The starting design is a 63-residue helical minibinder that lays the loop before its second helix across a glutaredoxin domain-containing protein from Bacillota. Nothing here is measured in a lab: the structures and the effect of each substitution are all computed predictions.

Target sequence: MQKLTLFVLKGCPYCRQAKAWLAELVAENPAYAAVPIEEIEEREQKALADSYDYYYVPTFYMGKTKLHEGAATKEGMRTVLETALHAQENKG

Starting binder: SPIEFVREQQPGWFSKSKMRPRIREILTTEGPEYVEGMSEEELEELVDEIAAYIEEEQRRMEQ

The binder's P11, W13 and S15 make backbone hydrogen bonds with the target's A71, V57 and Y55, respectively. Binder Q10, P11, F14 and R22 gather around target Y56, while K16, S17 and K18, in the binder's second helix, meet the surface around target R43, D50 and Y55. From the third helix, M61 rests on target P13 and E62 forms a salt bridge with target R43. Each mutant is built on and compared with the current lead, initially this design.

Q10F is expected to hurt. The binder's glutamine lies against target Y56; phenylalanine keeps that contact and also reaches target E69 and G70. The neighbouring binder P11, however, comes off Y56 and settles against target A71, so the ring may gain its contacts by disturbing the loop.

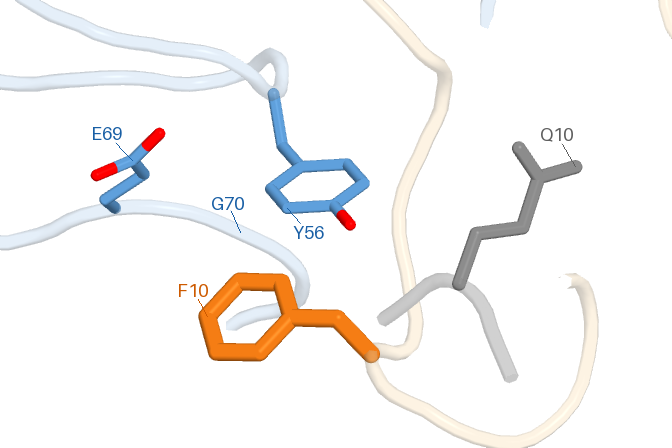
Q10F, with the old side chain in gray, the new one in orange, and target Y56, E69 and G70 in blue. These views use one predicted model apiece and draw its polar contacts as dashes; the text counts only contacts that most of the models share.

S15R should hurt too. The serine hydrogen-bonds to target E42 and tucks against target Y54 and Y55. The mutant cannot be placed reliably, so it is only a guess that arginine is too long for this spot.

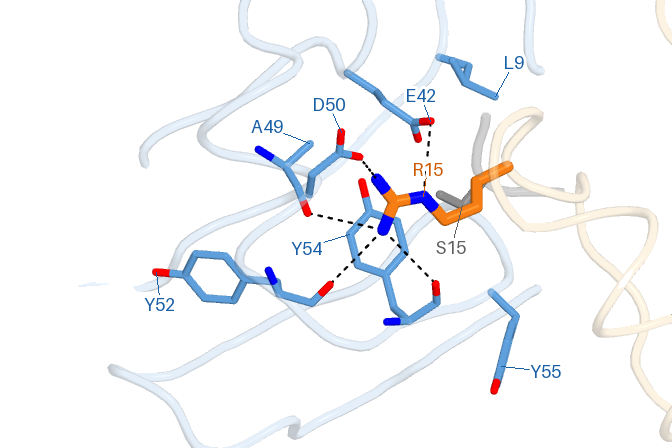
S15R among target residues including E42, D50, Y54 and Y55.

With W13I, the prediction is again that the change hurts. The binder's tryptophan spreads over target L9 and the stretch from G11 to Y14. No dependable arrangement emerges for isoleucine, but a small branched side chain probably cannot cover what a broad, flat indole does.

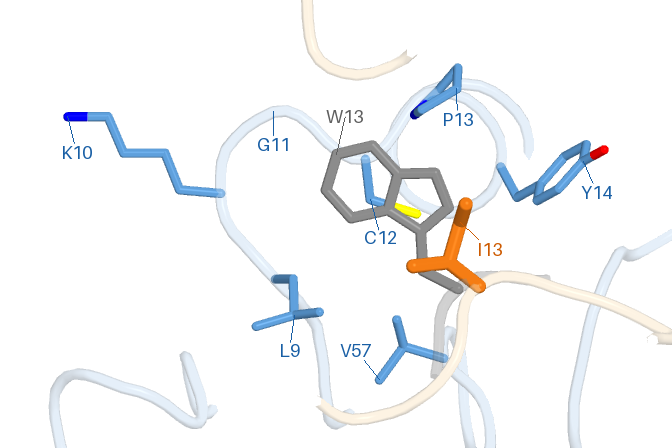
W13I beside target L9 through Y14 and V57.

K18E is expected to hurt badly. The lysine lies along target Y55 and donates a hydrogen bond to the backbone of target Y52. Glutamate cannot donate that bond and would bring negative charge near target D50 and D53, a plausible explanation, though the mutant's placement is uncertain.

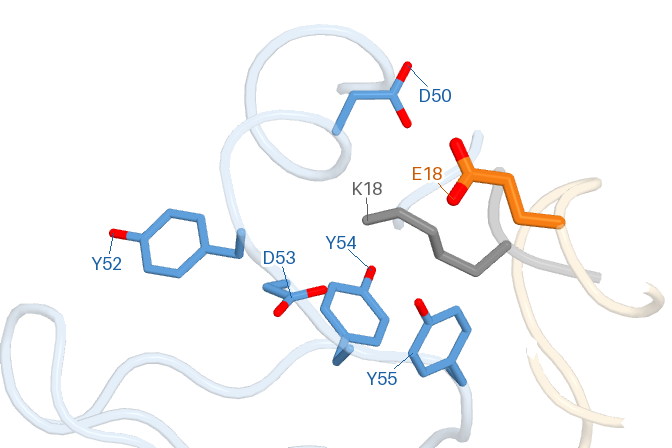
K18E with target D50 and Y52 through Y55.

F14Y, in the binder's loop, is predicted to hurt. Phenylalanine sits against target Y56, and tyrosine adds only a hydroxyl. That group may lack room or a partner, but there is no trustworthy model of the mutant complex to check.

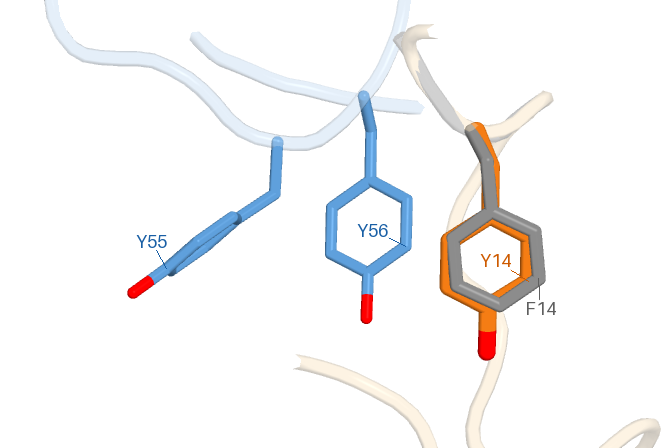
F14Y next to target Y55 and Y56.

The double mutant Q10A+K18T is expected to make little difference, and it is not kept. Alanine still touches target Y56. Threonine stays against target Y55 and bonds to the target backbone at Y54 instead of Y52. Neither original side chain seems essential, although opposing effects could be cancelling.

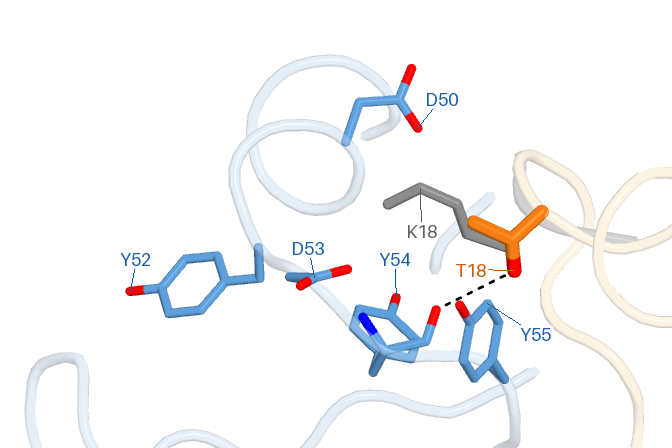
The K18T substitution with target D50 and Y52 through Y55.

P11T is likely to hurt. The backbone hydrogen bond to target A71 survives, but proline's contact with target Y56 goes, and binder K16 loses touch with target L9. The proline ring probably supplies both a nonpolar surface and some stiffness to the loop.

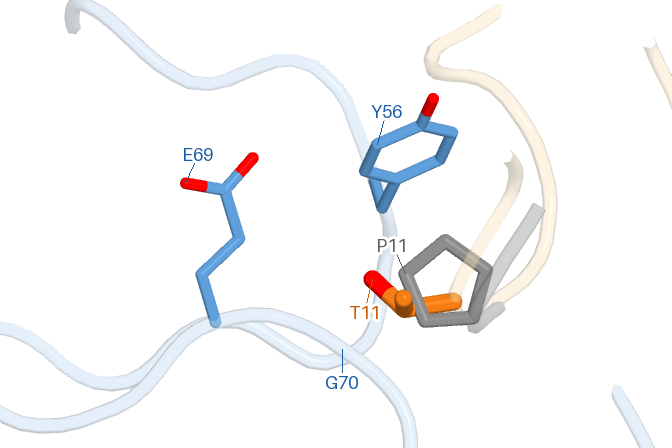
P11T near target Y56, E69 and G70.

Enlarging the loop's phenylalanine with F14W is expected to hurt. Tryptophan still meets target Y56, and binder K18 gains hydrogen bonds to the target backbone at A49 and Y54. But binder P11, S15 and K16 lose their packing against target Y56, Y54 and L9, respectively. Together with F14Y, this suggests little room for anything beyond phenylalanine.

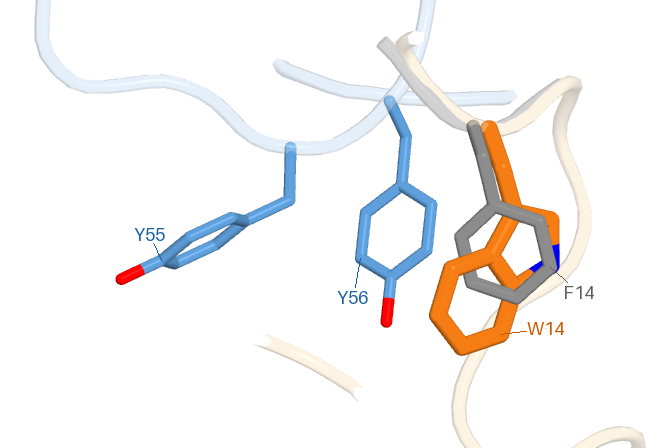
F14W alongside target Y55 and Y56.

W13G+M61V should hurt severely. Glycine removes the ring that covers the target around C12 and P13, and valine shortens the third-helix side chain that also rests on target P13. The mutant has no reliable placement. W13I makes the missing tryptophan the natural suspect, but the two effects are not separated here.

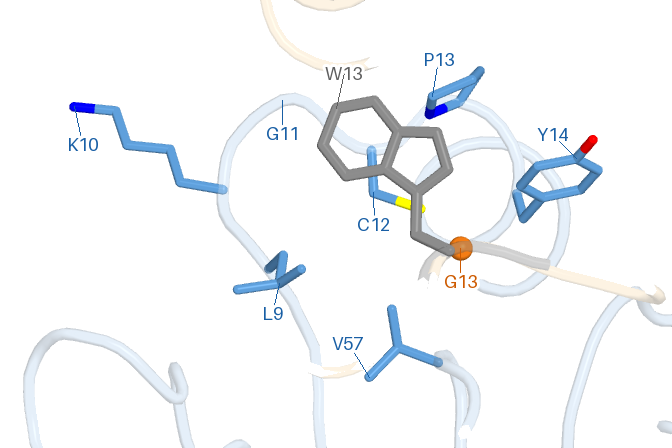
The W13G substitution with target L9 through Y14 and V57.

In the binder's second helix, I26Y is predicted to hurt. The isoleucine only grazes target Y56, and the mutant complex is too uncertain to read, so the contacts do not explain this result.

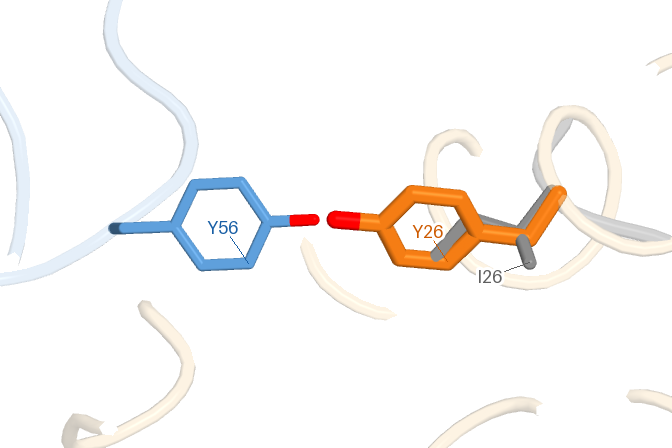
I26Y near target Y56, with the mutant laid onto the earlier design's pose.

K16L is expected to help, and this mutant becomes the current lead. Leucine keeps what lysine has: packing against target L9 and R43, and a hydrogen bond from its backbone to target E42. With the partners unchanged, the likely gain is chemical, since leucine suits the nonpolar L9 and removes a positive charge beside R43.

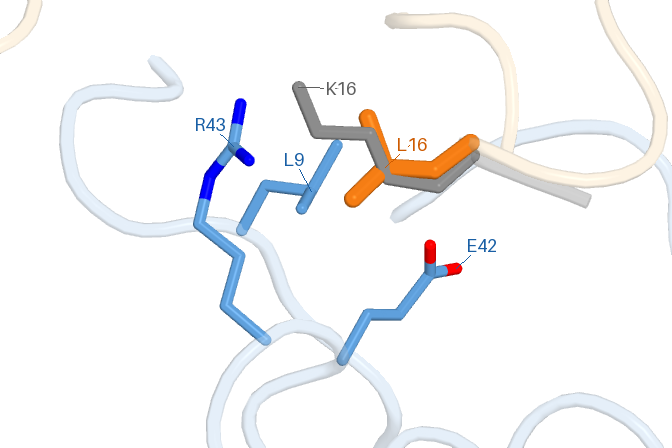
K16L with target L9, E42 and R43.

Q10S+S15H should also help, and both substitutions are carried forward with L16. Serine maintains the contact with target Y56. Histidine preserves the packing against target Y54 and Y55 and the backbone bond to Y55. It gives up the hydrogen bond to target E42, but now lies against target E42 and D50 and bonds to the backbone of target A49. That fuller fit is suggestive, although this pair alone cannot assign the credit.

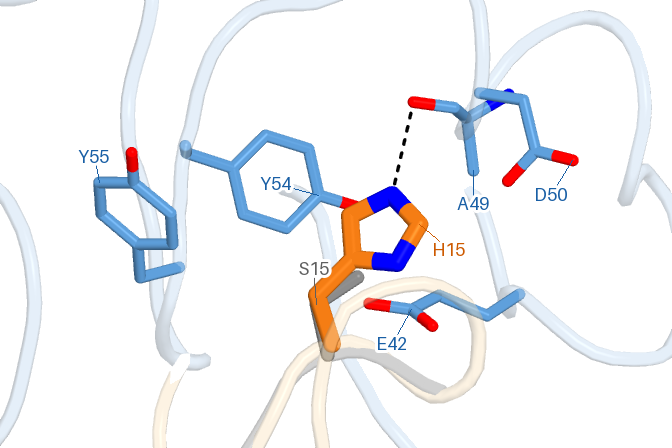
The S15H substitution among target E42, A49, D50, Y54 and Y55.

H15M+S17Y is expected to hurt a great deal. Methionine still touches target E42, Y54 and Y55, but loses histidine's contacts with target A49 and D50. Binder S17 hydrogen-bonds to target K46 and D50 in the current lead, whereas tyrosine merely leans on them and on E42. Both substitutions give up hydrogen bonds on a charged patch, and either could be responsible.

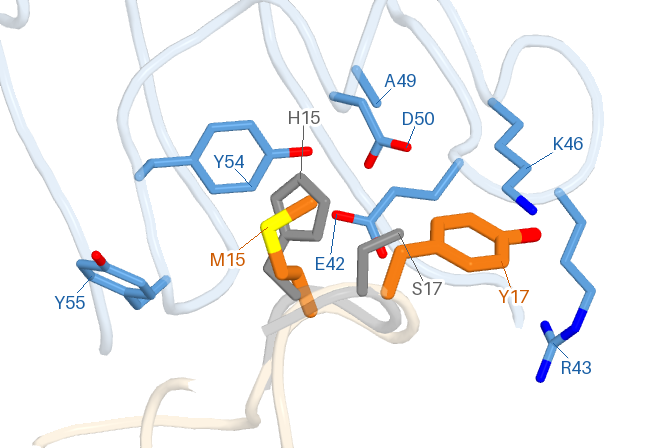
H15M+S17Y with target residues including E42, K46, A49, D50 and Y55.

For S10N+W13R, the expectation is that the pair hurts. Asparagine stays on target Y56. Arginine holds the backbone bond to target V57 and touches target L9, C12 and V57, but leaves G11, P13 and Y14 and puts its charge near target R43. Binder E62 also loses its salt bridge to R43 while gaining contact with target G11 and C12. The arginine looks the likelier cause, though it is not tested alone.

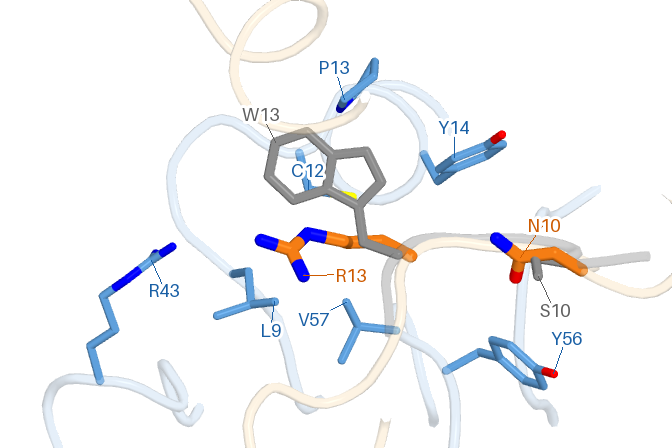
S10N+W13R with target L9, C12, P13, Y14, R43, Y56 and V57.

The reversion H15S is predicted to hurt. Serine recovers its hydrogen bond to target E42 but no longer reaches target A49 or D50. Because binder S10 stays in place, this mutant isolates the histidine and shows that it contributes in its own right, probably by spanning more of the site.

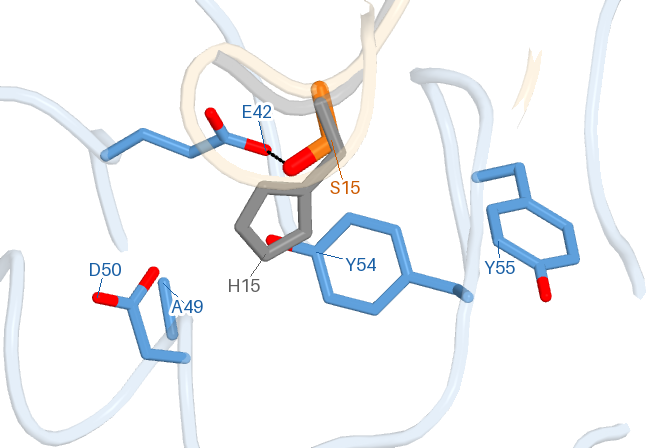
H15S beside target E42, A49, D50, Y54 and Y55.

G12F is expected to hurt heavily. The binder's glycine only brushes target Y14, Y56, V57 and A71. Phenylalanine presses against Y56 and A71, but binder P11 loses both its packing with Y56 and its backbone bond to A71, and binder H15 trades its hydrogen bond to target A49 for simple contact. Having no side chain here seems to let the loop seat closely.

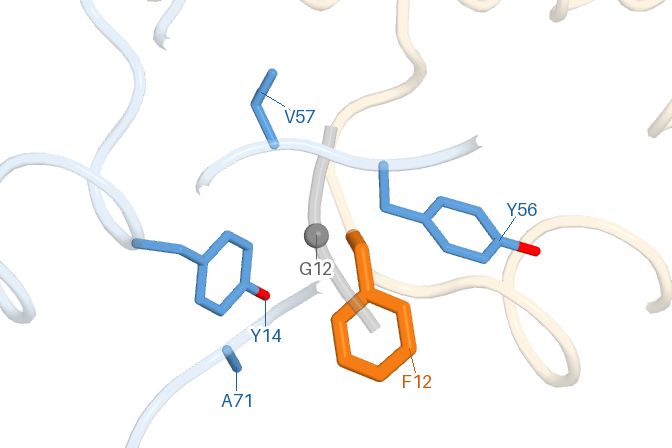
G12F among target Y14, Y56, V57 and A71.

K18M is predicted to help, and it joins the current lead. The lysine at this stage bonds to the target backbone at Y52 and Y54 and forms a salt bridge with target D53. Methionine gives these up and keeps just the packing against target Y55. Meanwhile, binder E25 gains a hydrogen bond to Y55, and binder H15 swaps its bond to target A49 for one to D50 while resting against A49. Exposed polar contacts often earn little in competition with water, so a nonpolar side chain on the tyrosine, with these adjustments, may be the better bargain.

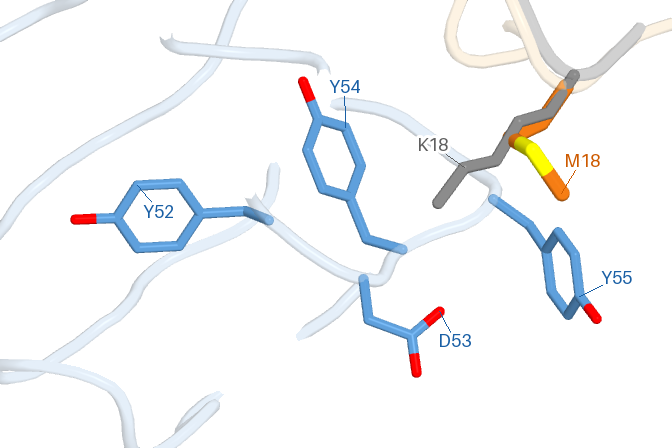
K18M with target Y52, D53, Y54 and Y55.

Repeated on this background, H15S is still expected to hurt. Histidine now hydrogen-bonds to target E42 and D50, while serine bonds to neither and retains only the contacts with target Y54 and Y55. Bridging the acidic side chains is plausibly part of the histidine's value.

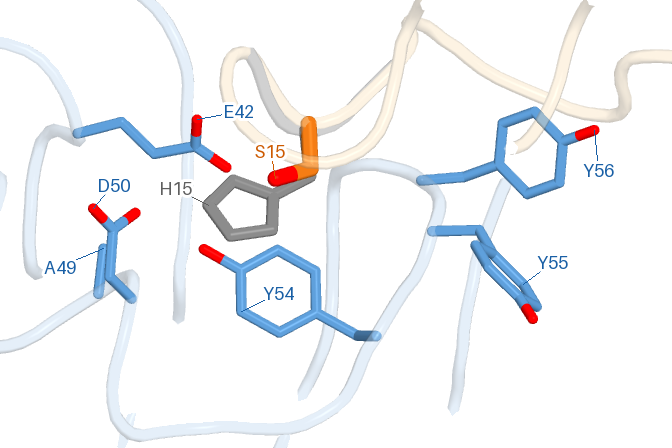
H15S with target E42, A49, D50 and Y54 through Y56.

L16I+E25L should hurt substantially. Isoleucine changes the branching of the side chain that meets target L9 and R43, and leucine at binder position 25 cannot make glutamate's hydrogen bond to target Y55. With no credible placement for the mutant and neither substitution tested alone, the cause remains open.

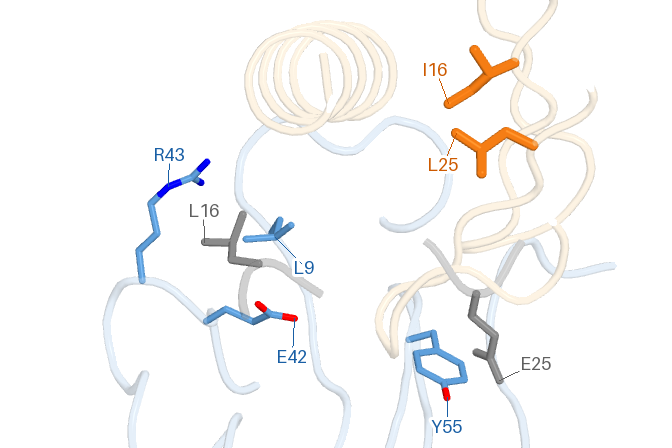
L16I+E25L laid onto the earlier design's pose, with target L9, E42, R43 and Y55.

The best design overall is Q10S+S15H+K16L+K18M. Its interface is modelled with confidence, and it is predicted to be a far better binder than the starting design.

Final binder: SPIEFVREQSPGWFHLSMMRPRIREILTTEGPEYVEGMSEEELEELVDEIAAYIEEEQRRMEQ

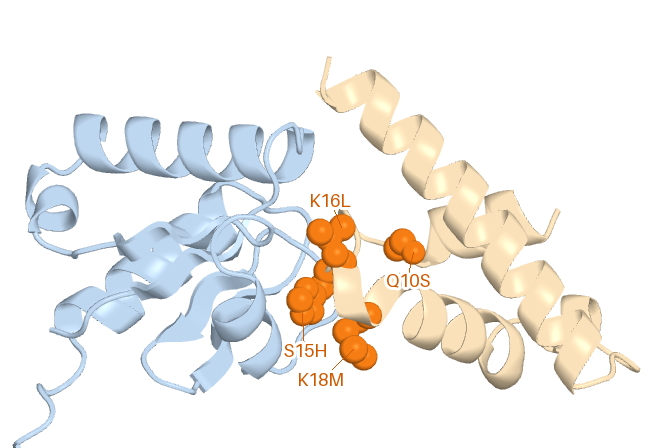
The whole final complex, with the target in pale blue, the binder in pale orange and the side chains that differ from the start as orange spheres.

Against this target, the predictions favour a closely seated loop whose backbone bonds to target A71, V57 and Y55 through binder positions 11, 13 and 15. In the binder they prefer proline at 11, glycine at 12, tryptophan at 13 to cover the surface around target C12, and phenylalanine at 14 against target Y56. Position 10 accommodates a small side chain, though serine has no separately demonstrated benefit. Polar groups suit the target's acidic patch, with binder H15 reaching E42 and D50 and binder S17 bonding to D50. On either side, nonpolar residues do better than lysine: leucine at binder position 16 against target L9 and R43, and methionine at 18 against target Y55. Binder R22, E25, M61 and E62 complete the interface, but none is tested on its own.

The predictions argue against adding bulky rings at binder positions 10, 12 and 26, enlarging the binder's F14, or replacing its P11 or W13. They also disfavour arginine or serine at binder position 15, negative charge at 18 and, more tentatively, positive charge near target R43.